The target is a DUF1508 domain-containing protein, with this sequence: MSGCYEISKAKDDQFRFVLKAGNGEIILTSELYKAKASAQTGISSVQKNSLDDSKFDRLEAKNGKAYFNLKAANHQIIGTSQMYASVASRDNGIESVKKNGPTENIKDLTHVES

Its binding site spans strands and loops, mixing exposed hydrophobic side chains with polar and charged ones. The binder is a nanobody, which starts as: EVQLVESGGGLVQAGGSLRLSCAASGSISDFIEMGWYRQAPGKQRVVVASIFRGSPPDYSNSVKGRFTISRDNAKNTVYLQMNSLKPEDTAVYYCWLFLSGSREYWGQGTQVTVSS

Computed backbone of the complex, before any changes:
Amino acid sequence: MSGCYEISKAKDDQFRFVLKAGNGEIILTSELYKAKASAQTGISSVQKNSLDDSKFDRLEAKNGKAYFNLKAANHQIIGTSQMYASVASRDNGIESVKKNGPTENIKDLTHVES
Amino acid sequence: EVQLVESGGGLVQAGGSLRLSCAASGSISDFIEMGWYRQAPGKQRVVVASIFRGSPPDYSNSVKGRFTISRDNAKNTVYLQMNSLKPEDTAVYYCWLFLSGSREYWGQGTQVTVSS
């Protein structure tokens, strides 16, 4: 199964996308965007930058769990991973984003009633 | 910037119930994880219950079957329903929220005291 992006609309009329792996697991979540076009540009940025290991920031949250950010060339965060119990599973998550990020599969859910 | 306001704590007899609420001042639609932690006197703050995006809730073994975490997307609020309370549940309960972009927030805490 190949990965997929999903764009959706939040209740405050902002937009968000997620990247899903082939098993349906959400492996990257975007920030909120005021315009749909900005979310679509964010997807293009993930597609481009997900292949570049130097764009991944490997981090630890205050609750002790590992996570990562994917960054654009301008150092803005374009997506944040799920929380992982270990560094090993976080690093597997990075490999999953590298595998799935180039996908051109995009599901537009912005017209679905909430 | 998001602020978290906890409510619903108090004094309750063993066997009783309380419902904690944590209202966020802004949208939580980009959450990665949210949940409840507690800190008993003289102990470290520990996880009680968590909601992950795309996964079922997770509970510590000490509360499993008695506590239920839930959320109301329309109100940007997370809840902890605490049933069959025991004196061991006495603690300050903290709401925790992790949003995309490495935005991490803690509430101020609400005291729960369970008398025998």
């Amino acid at each position: 199964m190949s990965g997929c992006y999903e764009i959706s609309k939040a209740k405050d009329d902002q937009f968000r996308f997620v990247l899903k792996a082939g098993n349906g697991e959400i492996i990257l979540t975007s920030e909120l965007y005021k315009a749909k076009a900005s979310a679509q540009t964010g997807i293009s940025s993930v597609q481009k930058n997900s292949l570049d290991d130097s764009k991944f920031d490997r981090l630890e949250a205050k609750n002790g769990k590992a996570y990562f950010n994917l960054k654009a060339a301008n150092h803005q965060i374009i997506g944040t991973s799920q929380m992982y119990a270990s560094v090993a599973s976080r690093d597997n998550g990075i490999e999953s984003v590298k595998k799935n990020g180039p996908t051109e599969n995009i599901k537009d859910l912005t017209h679905v009633e909430s | 910037e998001v602020q978290l306001v906890e409510s619903g704590g108090g004094l309750v007899q063993a066997g009783g119930s309380l419902r904690l609420s944590c209202a966020a001042s802004g949208s939580i639609s980009d959450f990665i994880e949210m949940g409840w932690y507690r800190q008993a006197p003289g102990k470290q703050r520990v996880v009680v219950a968590s909601i992950f995006r795309g996964s079922p809730p997770d509970y510590s073994n000490s509360v499993k079957g008695r506590f239920t975490i839930s959320r109301d997307n329309a109100k940007n609020t997370v809840y902890l329903q605490m049933n069959s309370l025991k004196p061991e549940d006495t603690a300050v309960y903290y709401c925790w929220l992790f949003l995309s972009g490495s935005r991490e927030y803690w509430g101020q805490g609400t005291q729960v005291t369970v008398s025998s």

All structures here are predicted, and the changes in binding are a computational model's assessment of them, not measurements. Residues are numbered sequentially along each chain, not by an antibody scheme, and every mutation is in the binder.

## Mutant 1: I32→W

What happens when I32 in CDR1 becomes tryptophan?

Prediction: Computed binding goes down sharply. I32 rests against target T80 and Q82, whereas the mutant cannot be placed reliably. The double ring may be too bulky for that space.

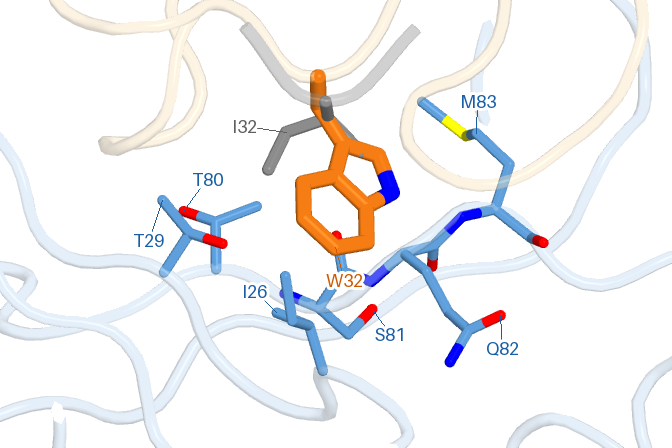
I32→W, with the old side chain gray, the new one orange, and target residues including T80 and Q82 blue. These views use one predicted model apiece and draw its polar contacts as dashes; the text follows the consensus of the predictions, so the two can differ.

## Mutant 2: W96→F and E104→K

How does CDR3 fare with a smaller ring at 96 and a reversed charge at 104?

Prediction: The pair ranks far worse. W96 contacts target N63 and M83, and binder E104 hydrogen-bonds to the backbone of target K62. The mutant has no dependable pose. Lost packing or repulsion between lysines could be responsible.

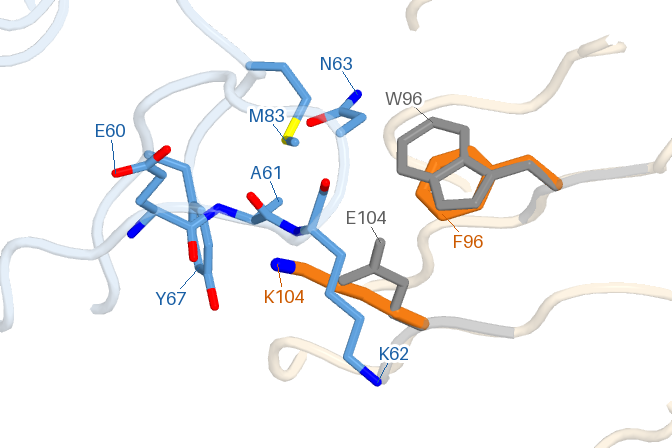
W96→F and E104→K, overlaid on the earlier pose near target K62, N63 and M83.

## Mutant 3: F52→R

What if F52 in CDR2 becomes arginine?

Prediction: This mutant ranks far better. The ring's contact with target M83 gives way to a hydrogen bond with target Q82, and binder E104 gains one to the backbone of target N63. These bonds may outweigh the cost of a positive charge near target K65. R52 enters the working design, the best so far and the base for the next mutant.

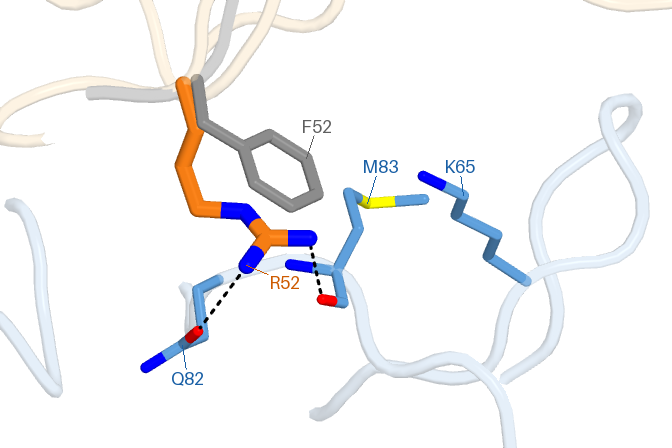
F52→R beside target K65, Q82 and M83.

## Mutant 4: S29→D

What does aspartate do in place of S29 in CDR1?

Prediction: Computed binding goes up. D29 keeps serine's backbone hydrogen bond to target R16 and its contact with target L32. It also touches target A10 and bonds to the backbone of target K11, which plausibly anchors the loop better. The working design keeps D29.

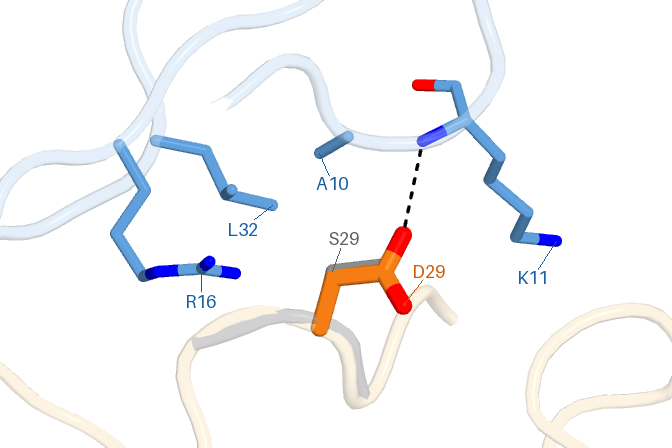
S29→D among target A10, K11, R16 and L32.

## Mutant 5: D29→L and E33→I

Suppose two acidic residues in CDR1 become leucine and isoleucine: what follows?

Prediction: Modelled binding is greatly reduced. L29 still lies against target A10 and L32 but loses the bond to target K11. I33 gives up the salt bridge to target K65 and only grazes target M83. Either loss of polar pairing could matter.

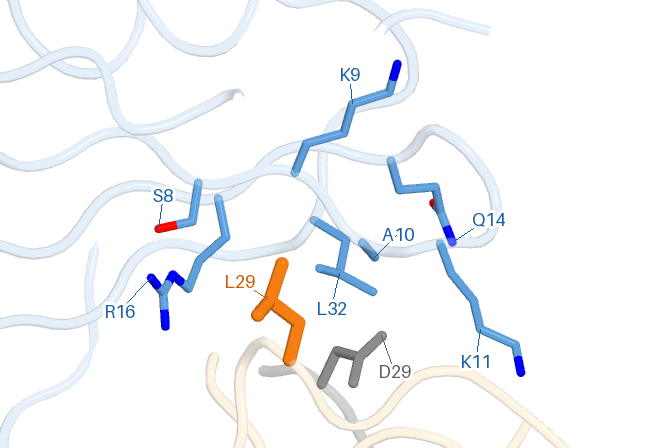
D29→L near target A10, K11, R16 and L32.

## Mutant 6: F98→V

What is the effect of valine at F98 in CDR3?

Prediction: The mutant ranks far worse. F98 spans target Y67, T80 and M83, while valine reaches only M83. Binder R53 gains contacts with target T29 and Q82, apparently too little to compensate for the missing ring.

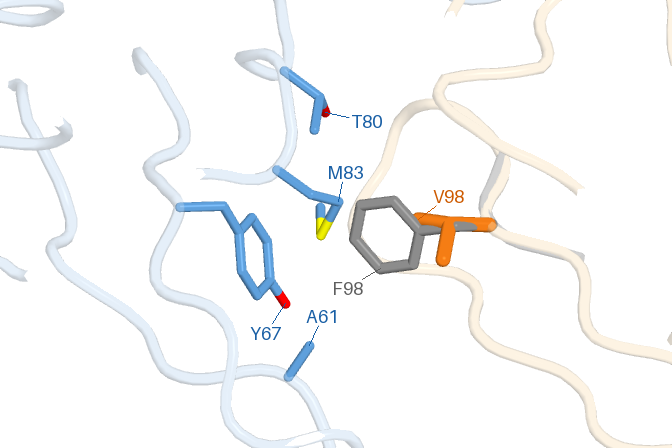
F98→V beside target Y67, T80 and M83.

## Mutant 7: D30→Y

How does tyrosine compare with D30 in CDR1?

Prediction: Computed binding falls steeply. D30 leans on target L32, while tyrosine merely brushes target R16 and T29. Neighbouring binder D29 loses contacts with target A10, R16 and L32. That disturbance seems to outweigh a new salt bridge from binder R103 to target E31.

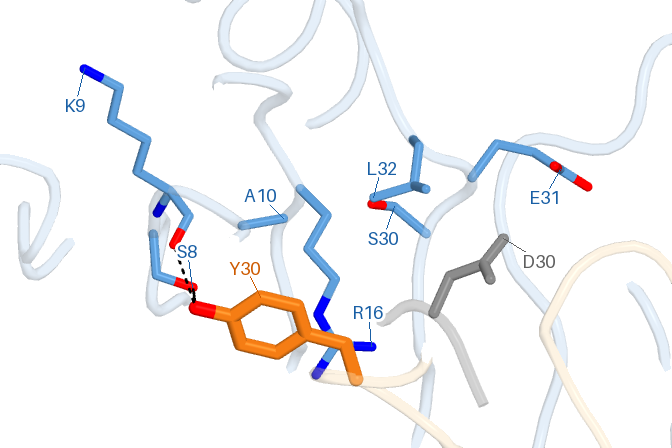
D30→Y near target A10, R16, E31 and L32.

## Mutant 8: S55→R and S102→G

What comes of replacing two serines, with arginine in CDR2 and glycine in CDR3?

Prediction: Modelled binding is improved. S55 has no steady partner, but R55 forms a salt bridge with target E25. G102 gives up serine's hydrogen bonds to target Y67 and N69. The new charge pair is a plausible cause, though neither mutation is tested alone. Both join the working design.

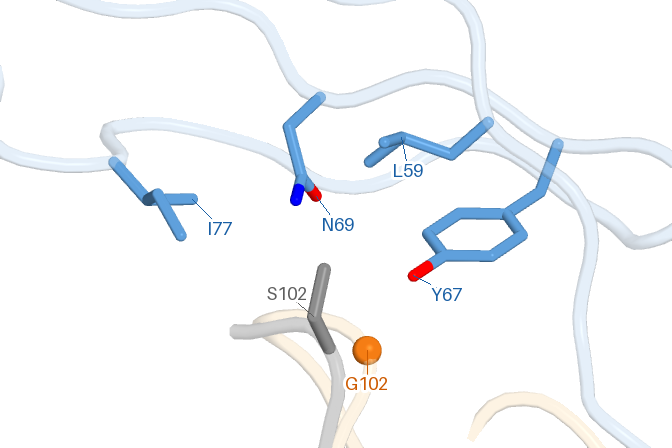
S102→G beside target Y67 and N69.

## Mutant 9: I32→L

What happens if I32 becomes its isomer, leucine?

Prediction: The swap is expected to impair binding severely. Leucine keeps contact with target T29 and T80 but loses Q82, and binder S100 loses its hydrogen bonds to the target backbone at T29, S30 and E31. Isoleucine's branching may help seat CDR3.

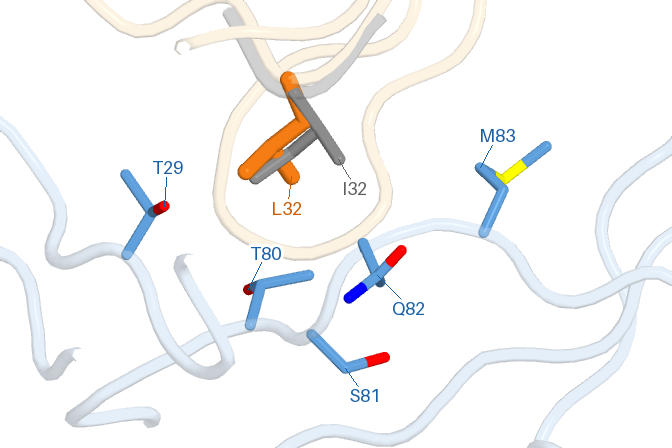
I32→L among target T29, T80 and Q82.

## Mutant 10: F98→I and S100→G

How do isoleucine at 98 and glycine at 100 fare together?

Prediction: They rank far worse, and the pose becomes uncertain. The mutations remove both the ring lying against target Y67 and M83 and the hydroxyl facing the target backbone from T29 to E31. Their effects cannot be separated here.

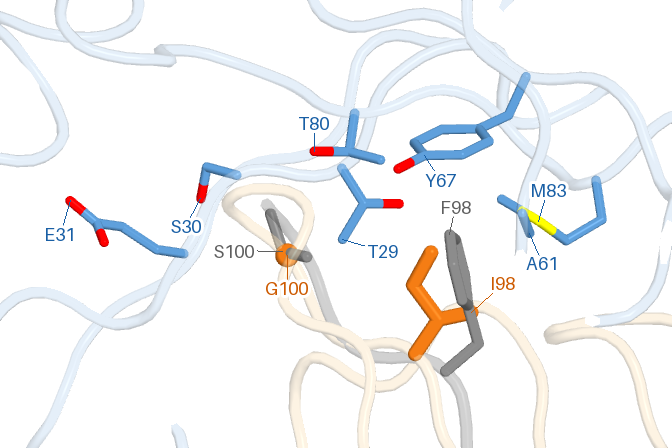
F98→I and S100→G near target T29, S30, E31, Y67 and M83.

## Mutant 11: D30→Y

With R55 and G102 now in the binder, what does tyrosine at 30 do?

Prediction: Computed binding again drops sharply. This time tyrosine keeps the contact with target L32, yet binder D29 loses its salt bridge to target K11 and its contacts with target R16 and L32. In both settings, the cost appears to come through the neighbour.

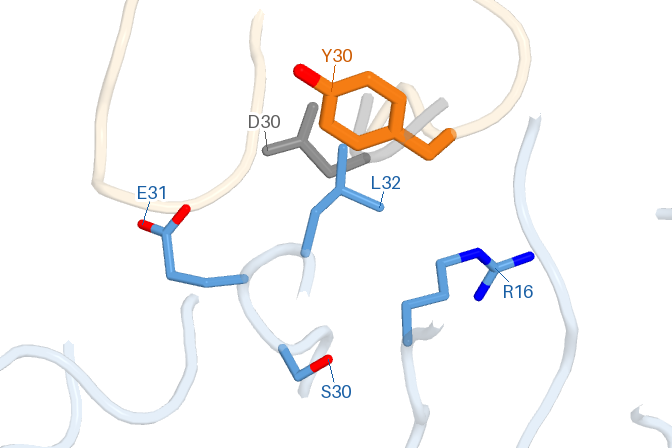
D30→Y beside target R16, E31 and L32.

## Mutant 12: D29→S

What if position 29 returns to serine?

Prediction: Modelled binding is reduced. In the working design, D29 has a salt bridge to target K11 as well as its earlier contacts, and serine retains only the contact with target L32. A new hydrogen bond from binder S27 to target D12 apparently falls short of replacing them.

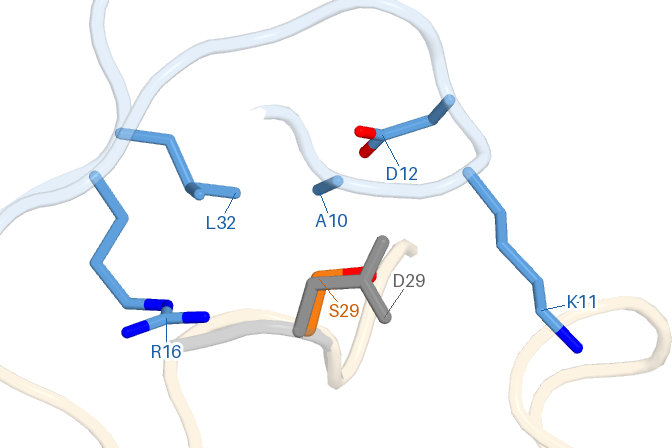
D29→S near target K11, D12, R16 and L32.

## Mutant 13: F98→V

How does valine at 98 fare in the current working design?

Prediction: It ranks far worse here too. Valine touches target M83 but misses target Y67, while binder W96 loses its own contact with M83. The phenyl ring may support the packing around it.

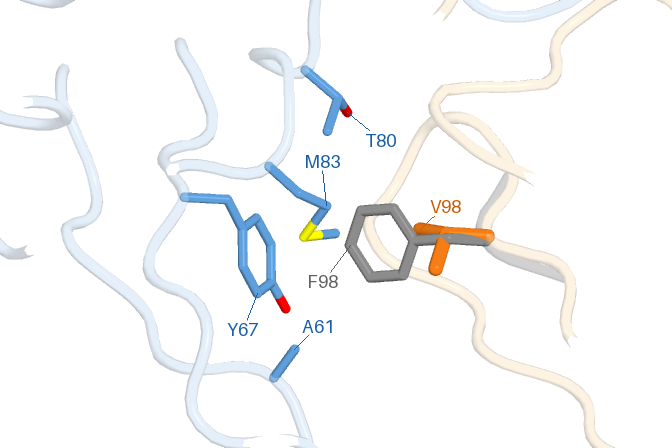
F98→V beside target Y67 and M83.

## Mutant 14: G102→R

What does arginine do in place of G102?

Prediction: Computed binding goes down by a wide margin. Glycine skims target Y67, N69 and T80, and arginine finds no lasting partner. Binder D29 also loses its salt bridge to target K11, but these contacts do not fully explain so large a drop.

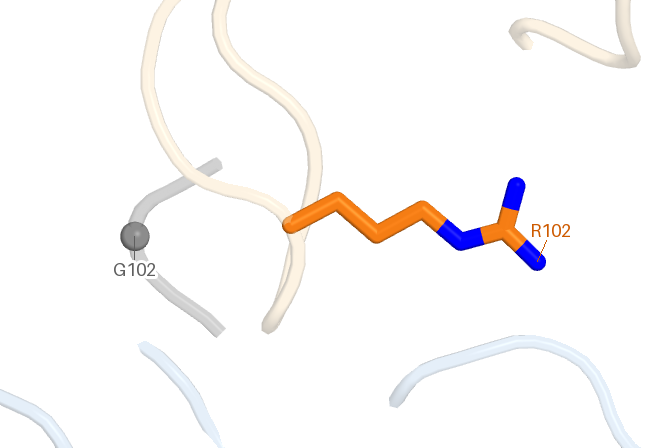
G102→R, with the earlier binder overlaid on the new pose and no target residue near enough to draw.

## Mutant 15: D29→I and F98→G

What results from isoleucine at 29 combined with glycine at 98?

Prediction: Modelled binding is greatly reduced, with no reliable pose. Isoleucine cannot make a salt bridge to target K11, and glycine has no side chain to lay against target Y67 and M83. Both may contribute.

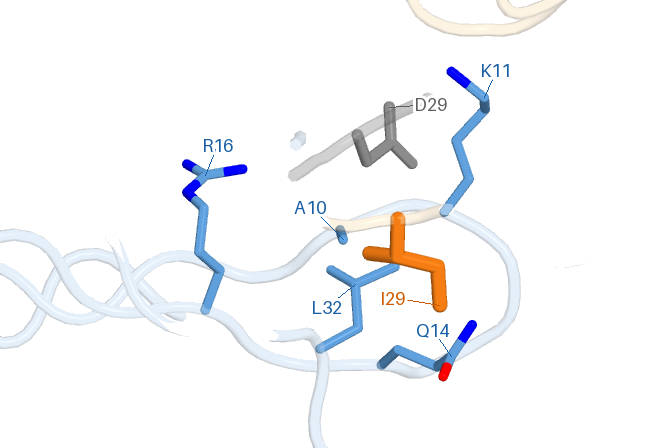
D29→I, overlaid on the earlier pose near target A10, K11 and R16.

## Mutant 16: F98→S

How does serine compare with F98?

Prediction: It ranks far worse, and no convincing complex emerges. A small polar group probably cannot cover target Y67 and M83, consistent with the results for valine.

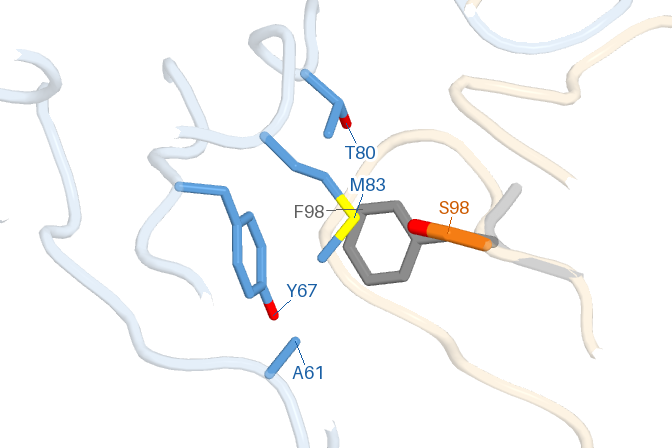
F98→S, overlaid on the earlier pose beside target Y67 and M83.

## Mutant 17: G54→T

What happens when G54 in CDR2 becomes threonine?

Prediction: Computed binding is essentially unchanged. Threonine turns a glancing touch on target I26 into fuller packing, without evident benefit. The working design keeps glycine.

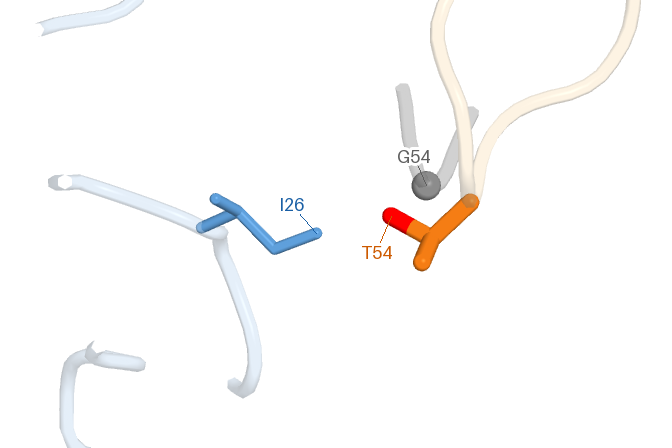
G54→T beside target I26.

## Mutant 18: G101→D

What is the effect of aspartate at G101 in CDR3?

Prediction: The mutation is expected to impair binding greatly. G101 hydrogen-bonds through its backbone to target T80, and the mutant cannot be positioned with confidence. Aspartate may crowd this spot, distort the loop or repel nearby target E31.

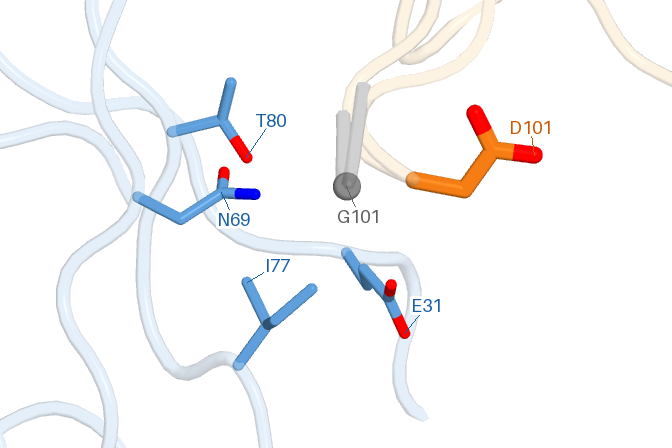
G101→D, overlaid on the earlier pose near target E31, N69 and T80.

## What this target wants

The best design carries S29→D, F52→R, S55→R and S102→G. It ranks far better than the start and has a confidently predicted interface. Its sequence is: EVQLVESGGGLVQAGGSLRLSCAASGSIDDFIEMGWYRQAPGKQRVVVASIRRGRPPDYSNSVKGRFTISRDNAKNTVYLQMNSLKPEDTAVYYCWLFLSGGREYWGQGTQVTVSS

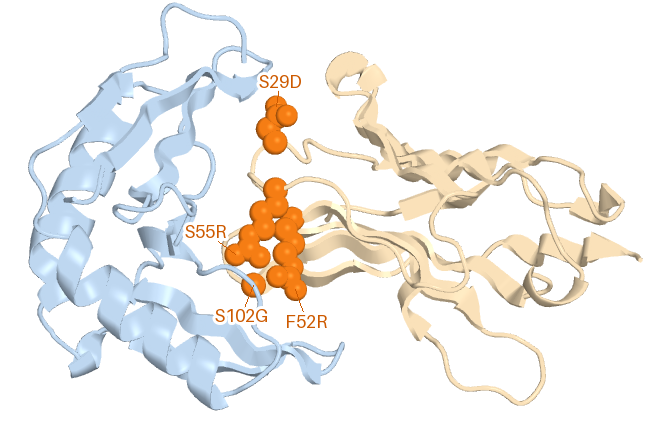
The whole final complex, with the target pale blue, the binder pale orange and the mutated side chains as orange spheres.

In CDR3, the predictions favor phenylalanine at 98, covering target Y67 and M83, and glycine at 101, bonded to target T80. Binder S100 bonds to the target backbone from T29 to E31, while binder E33, W96 and E104 engage target K65, M83 and K62, respectively. None of those four binder residues is mutated alone, so their individual importance is less certain.

In CDR1, the predictions favor aspartate at 29, facing target K11, aspartate over tyrosine at 30, and isoleucine at 32, where even leucine ranks far worse. In CDR2 they favor arginine at 52, although it retains no steady contact in the final model. Arginine at 55, facing target E25, is favored in combination with glycine at 102.

The changes to avoid, by these predictions, are shrinking binder F98, reshaping I32, removing the charge at 29, adding bulk at 30, and putting aspartate at 101 or arginine at 102.